Target, a phage integrase SAM-like domain-containing protein from Flavobacterium: MLISIFQYHNNKIKELVGKEYAPGTLELYKTSLSHTIEFLQWKYKVSDIEINKIDRAFITEYEFWLRSVRNCANNTAVKYIKNFSEIMKLCLAND

Starting nanobody, numbered sequentially along the chain: EVQLVESGGGLVQAGDSLRLSCTASGRTSSDYVTAWFRQAPGKEREFVSVIWLLSGGTDYADSVRGRFSISADSAKNTVYLQMNSLKPEDTAVYYCAVVDINNVGNVRKPEDYDHWGQGTQVTVSS

Backbone model:
Amino acid sequence: MLISIFQYHNNKIKELVGKEYAPGTLELYKTSLSHTIEFLQWKYKVSDIEINKIDRAFITEYEFWLRSVRNCANNTAVKYIKNFSEIMKLCLAND
Amino acid sequence: EVQLVESGGGLVQAGDSLRLSCTASGRTSSDYVTAWFRQAPGKEREFVSVIWLLSGGTDYADSVRGRFSISADSAKNTVYLQMNSLKPEDTAVYYCAVVDINNVGNVRKPEDYDHWGQGTQVTVSS
Repeated sequence: MLISIFQYHNNKIKELVGKEYAPGTLELYKTSLSHTIEFLQWKYKVSDIEINKIDRAFITEYEFWLRSVRNCANNTAVKYIKNFSEIMKLCLAND
Repeated sequence: EVQLVESGGGLVQAGDSLRLSCTASGRTSSDYVTAWFRQAPGKEREFVSVIWLLSGGTDYADSVRGRFSISADSAKNTVYLQMNSLKPEDTAVYYCAVVDINNVGNVRKPEDYDHWGQGTQVTVSS
């Protein structure tokens, strides 16, 4: 499940802030988590989603939602998508 | 150790407006997901509205969508619920609740929230 893995990853980063991670890195991941949760509620009316249901269409719609509904600047949207993609890579590598 | 205090409840007539406040003290955080729930006599707590403080996103129960509006003032550590076009079925004790974004499950379920205020009574007479 995407949100639970994202939350687990953020809690691990939190333990390493000041050692391996800057505080700003954790803030970016927390904001990305918030937007991902909101998008799932907005688009699908769910609190979490299975990783294998995330395809290219999902990513395209999420990018659109970030820029249109949440009115994120392009650079900011790119950062949130990058963090999301990193979580997806970790989920696939472990599963 | 965050403490939440609701205020702004009262007795009003149908069609009136009220604004509720939920003020946080102690360990406050922009990481909170903050929600309003309400409980009418003899009923279970029901979801009213939620705000994700980190992003400013909001959502509403269908029964209040278009009539209620949730907002936040981070400088005052306060979340507001503006209630317009009030109806007798809106009569309830209104509670605010918070949970850290890293621990949230279903934002519409009361059991998924860690900290609660004491509640404020809203009574809407016909």

The site was mostly helical. The binder's CDR1 residue D31 formed a salt bridge with target K30, while CDR2 covered target K30 to E38 and reached R70. In CDR3, I101 packed against target L33, S34 and I37, the backbones of I101 and V104 hydrogen-bonded to target Q7, and N102 bonded to target N10.

All structures and binding effects here were computed, and none was checked by experiment. Each mutant was built on the incumbent, the best design up to that point, and compared with it. Edits always refer to binder residues.

## L54I

L54, in CDR2, rested against target K30 and T31. With L54I the predicted effect was positive, and the mutant became the incumbent. Isoleucine kept the same partners, while binder S55 lost its packing on target H35. The contacts did not explain the gain, though a stiffer, β-branched side chain may have fitted better.

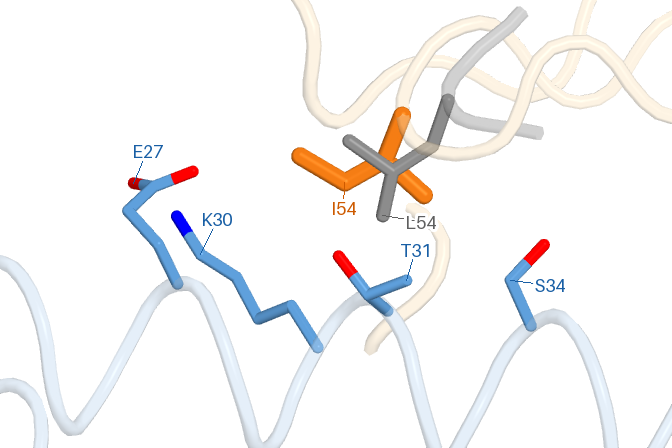
L54I near target E27, K30, T31 and S34, with the old side chain gray, the new one orange and target residues blue. Here and below, any dashes link polar atoms that lie close in one sampled model; a bond that most other predictions lack is treated as absent in the text.

## I54D

I54D put a short, acidic side chain where isoleucine had packed on target K30 and T31. The mutant was predicted to bind far worse and was dropped. It had no reliable pose. Aspartate probably gave up nonpolar contact with the lysine's carbon chain, and may have been repelled by target E27.

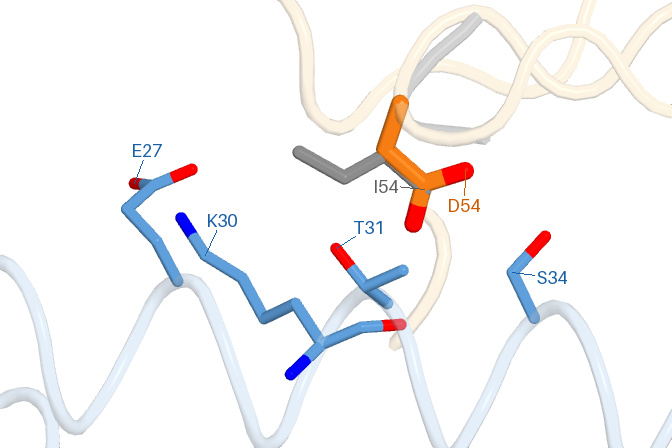
I54D laid onto the incumbent's pose, near target E27, K30, T31 and S34.

## S55Y

In the incumbent, S55 of CDR2 hydrogen-bonded to target S34 and E38, and made a backbone bond to R70. S55Y came out far behind in the prediction. The mutant could not be placed with confidence. A tyrosine ring was probably too large here, and would carry its hydroxyl well beyond the serine's position.

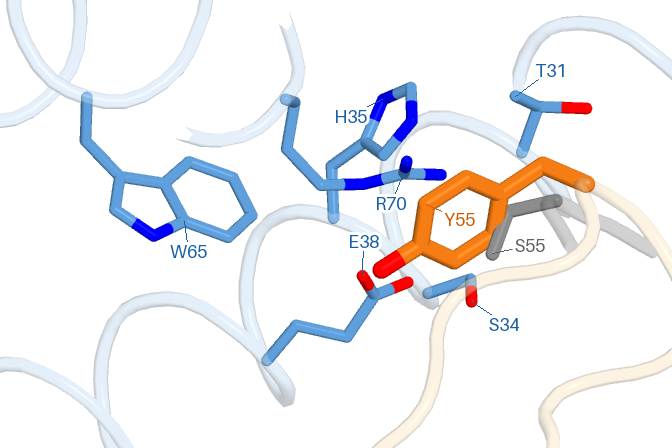
S55Y laid onto the incumbent's pose, among target T31, S34, H35, E38, W65 and R70.

## G56W

G56W added a large ring to a CDR2 position that only grazed target R70. Computed binding went down, and glycine stayed. Tryptophan made no more than the same glancing contact, so the interface offered no clear explanation. Its bulk may have disturbed the loop.

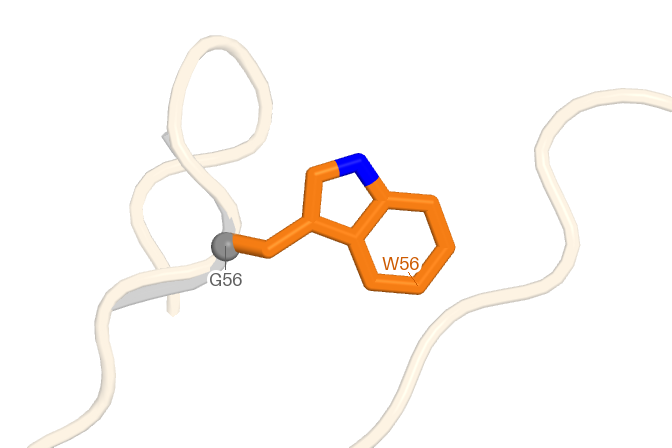
G56W, with no target residue close enough to draw.

## I54N and D59S

This mutant combined I54N, at the contact with target K30 and T31, and D59S, at a CDR2 residue that brushed target Q41. The predicted effect was strongly negative, and neither edit was kept. No dependable pose emerged. Losing the nonpolar side chain at 54 was a plausible cause, but D59S could have contributed.

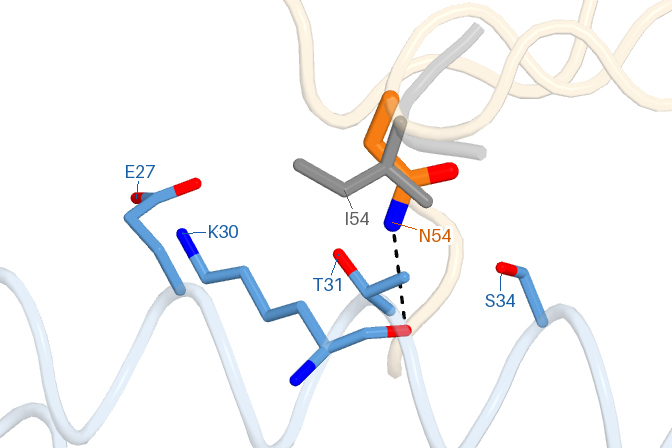
I54N beside target E27, K30, T31 and S34.

## S55A

S55A removed the hydroxyl that bonded to target S34 and E38. The mutant was predicted to bind much worse and was set aside. Only the backbone bond to target R70 survived at this position, and binder I54 lost its packing on target T31. Small size alone seemed insufficient: the hydroxyl probably helped anchor the loop.

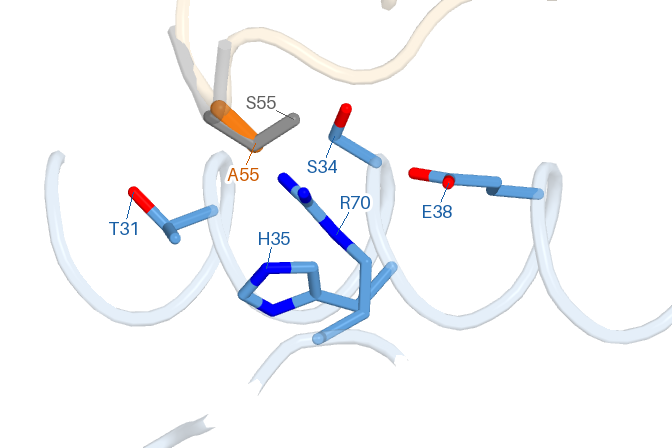
S55A among target T31, S34, H35, E38 and R70.

## D100K

D100K reversed the charge of a CDR3 residue that had no persistent contact with the target. Computed binding went down sharply, so aspartate remained. The pose became uncertain, which direct contacts could not explain. Lysine may have been repelled by nearby target K14, or aspartate may have supported the loop's shape.

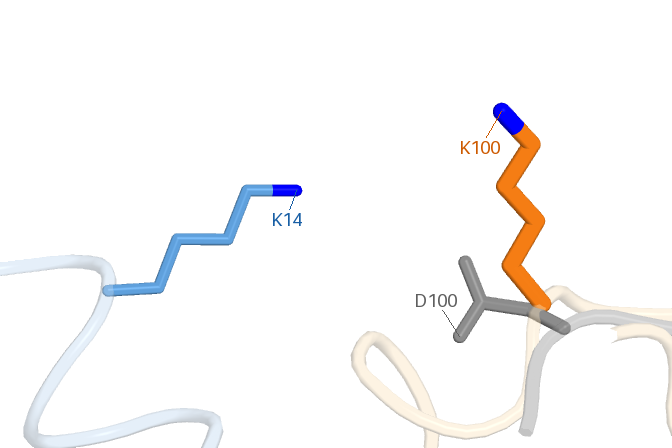
D100K and target K14.

## I54T

I54T kept the β-branch of the residue lying on target K30 and T31, but made it smaller and more polar. It came out far behind the incumbent in the prediction. No convincing pose was found. Branching alone appeared inadequate, suggesting that the position needed the larger nonpolar surface of leucine or isoleucine.

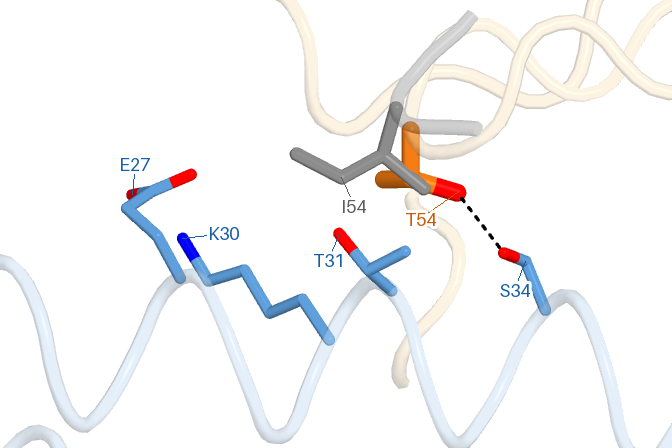
I54T beside target E27, K30, T31 and S34.

## W52H and N102H

W52H altered the CDR2 ring packed on target I37 and E38, and N102H replaced the CDR3 amide bonded to target N10. Together their predicted effect was strongly negative, and both were discarded. The complex had no trustworthy pose. Histidine may have covered I37 poorly or missed the bond to N10; the two effects could not be separated.

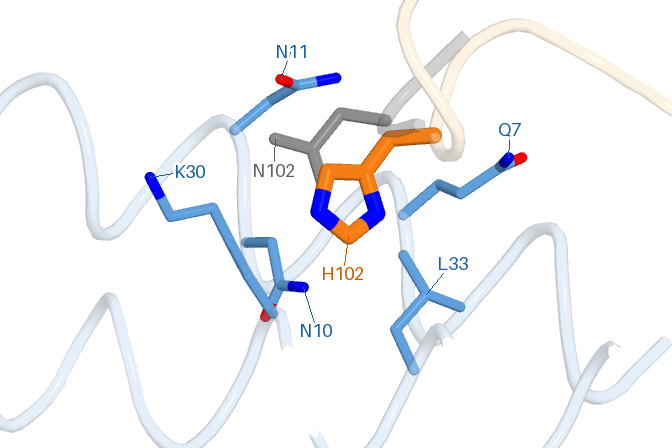
N102H laid onto the incumbent's pose, near target Q7, N10, N11, K30 and L33.

## S55T

S55T added a methyl group to the serine that bonded to target S34, E38 and R70. The mutant came out ahead in the prediction and became the incumbent. Threonine lost the bond to S34, kept those to E38 and R70, and packed on target H35. It probably supplied the hydroxyl that alanine lacked plus extra packing, without tyrosine's bulk.

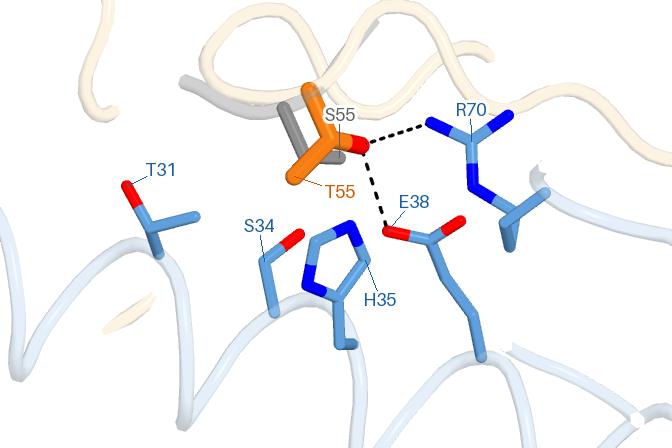
S55T among target T31, S34, H35, E38 and R70.

## W52Y and R108G

W52Y changed the ring resting on target I37 and E38, while R108G removed a CDR3 side chain that skimmed target Q41. Computed binding went up, and both edits were carried forward. Tyrosine kept the tryptophan's partners, G108 made no lasting contact, and binder T55 gained packing on target T31. CDR2 may have settled more closely, but neither edit could be credited alone.

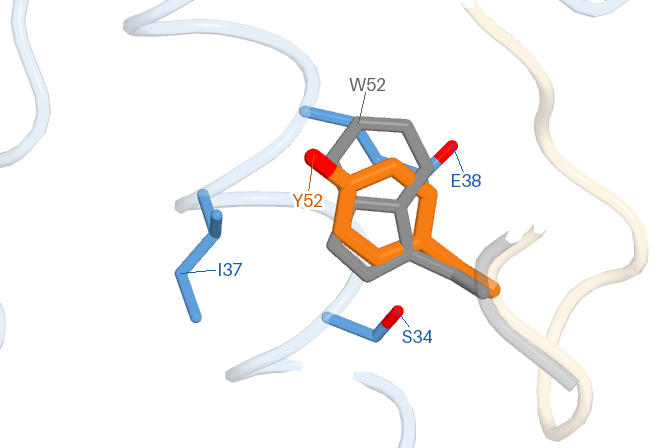
W52Y against target S34, I37 and E38.

## N103Q

N103Q lengthened a CDR3 amide that lightly touched target Q7 and N11. Predicted binding was essentially unchanged, and the incumbent stood. Glutamine brushed only Q7, consistent with a peripheral position where either amide contributed little.

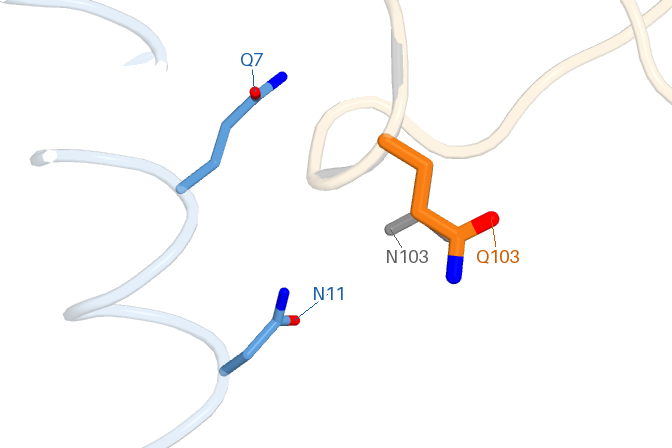
N103Q near target Q7 and N11.

## G56Q

G56Q placed a flexible, polar side chain at the glycine that grazed target R70. The mutant came out about level in the prediction and was not adopted. Contact with R70 remained marginal. Glycine therefore seemed dispensable, and the earlier tryptophan penalty more likely reflected that ring's bulk or hydrophobicity.

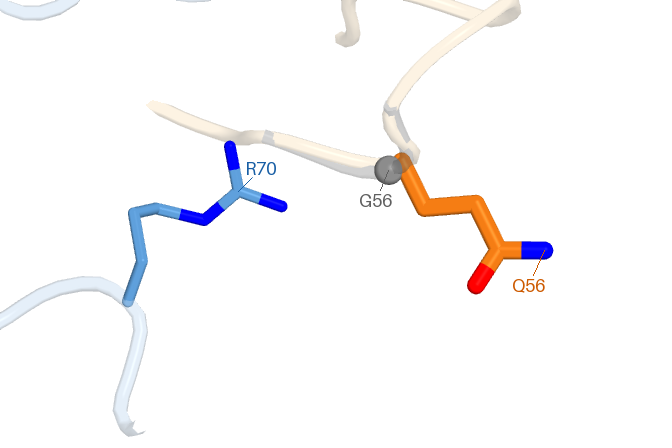
G56Q near target R70.

## T55Y

By this point T55 packed on target T31 and H35 and hydrogen-bonded to E38 and R70. With T55Y the mutant was predicted to bind far worse, so threonine stayed. As with S55Y, the pose was unreliable, again suggesting too little room for a ring.

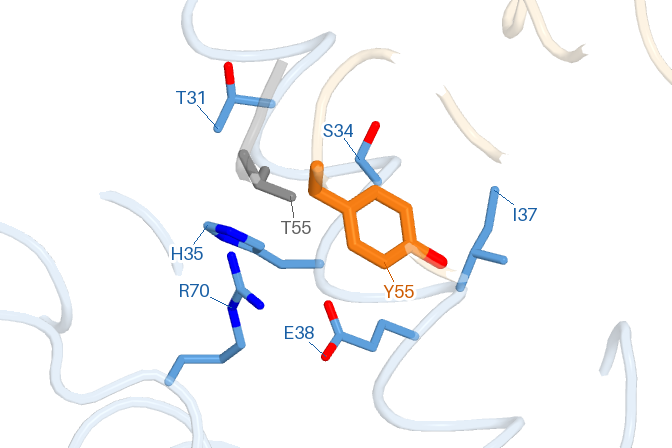
T55Y among target T31, S34, H35, I37, E38 and R70.

## I54E and N102L

I54E put an acid at the residue now packed only on target K30, and N102L removed the amide bonded to target N10. Computed binding went down steeply, and the pair was rejected. E54 bonded to target T31 and packed on S34, but lay near the like charge of E27. L102 packed on target Q7, with no bond to N10. Repulsion, the lost bond or both probably outweighed the new contacts.

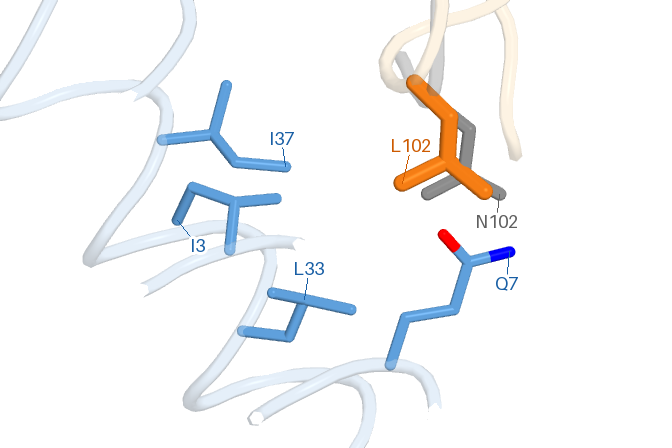
N102L near target I3, Q7, L33 and I37, with the old binder laid onto the new pose.

## D31E and Y52H

D31E lengthened the CDR1 acid that paired with target K30 close to E27, and Y52H shrank the ring on target I37 and E38. The predicted effect was strongly negative, leaving the incumbent in place. No pose could be assigned confidently. Both mutants with histidine at 52 fared badly, which cast suspicion on it, but each carried another edit. Here glutamate could also have disturbed the salt bridge.

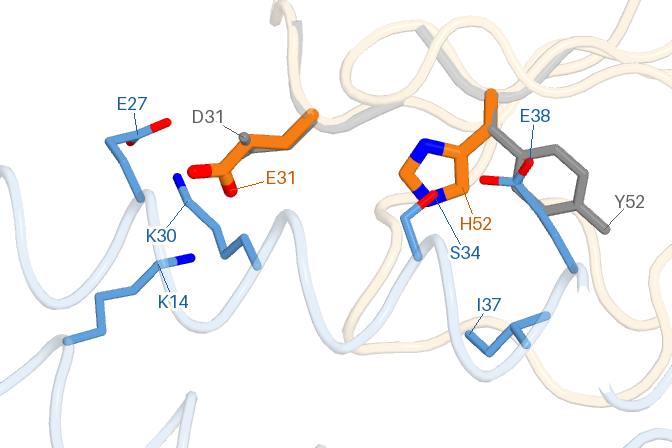
Y52H and D31E laid onto the incumbent's pose, near target K14, E27, K30, S34, I37 and E38.

## The final design

The best design carried W52Y, L54I, S55T and R108G. It was predicted to bind far better than the starting nanobody, with a confidently modelled interface.

Final sequence: EVQLVESGGGLVQAGDSLRLSCTASGRTSSDYVTAWFRQAPGKEREFVSVIYLITGGTDYADSVRGRFSISADSAKNTVYLQMNSLKPEDTAVYYCAVVDINNVGNVGKPEDYDHWGQGTQVTVSS

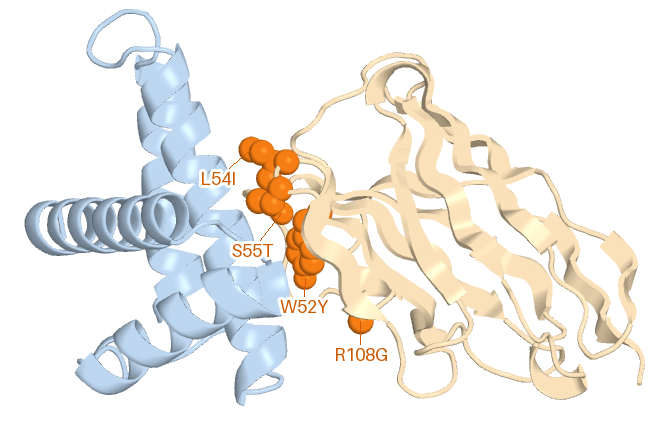
The whole final complex, with the target pale blue, the binder pale orange and side chains that differ from the start as orange spheres.

## What the predictions favored

The clearest preferences lay in the binder's CDR2. Position 54 favored a sizeable nonpolar side chain against target K30, with isoleucine ahead of leucine. Position 55 favored a small hydroxyl-bearing residue, best of all threonine, which bonded to target E38 and R70 and packed on T31 and H35. Position 52 accommodated a large aromatic ring over target I37 and E38, although tyrosine's advantage was seen only together with R108G.

The rest of the modelled interface came from the starting binder: acidic D31 paired with target K30, nonpolar I101 on target L33, S34 and I37, the N102 amide bonded to target N10, and backbone bonds from I101 and V104 to target Q7. None of these residues was edited alone, so their individual importance remained open.

The predictions argued against polar or acidic residues at binder position 54, alanine or tyrosine at 55, tryptophan at 56, lysine at 100 and, less certainly, histidine at 52. Glutamine at the peripheral positions 56 and 103 was tolerated but brought no predicted gain.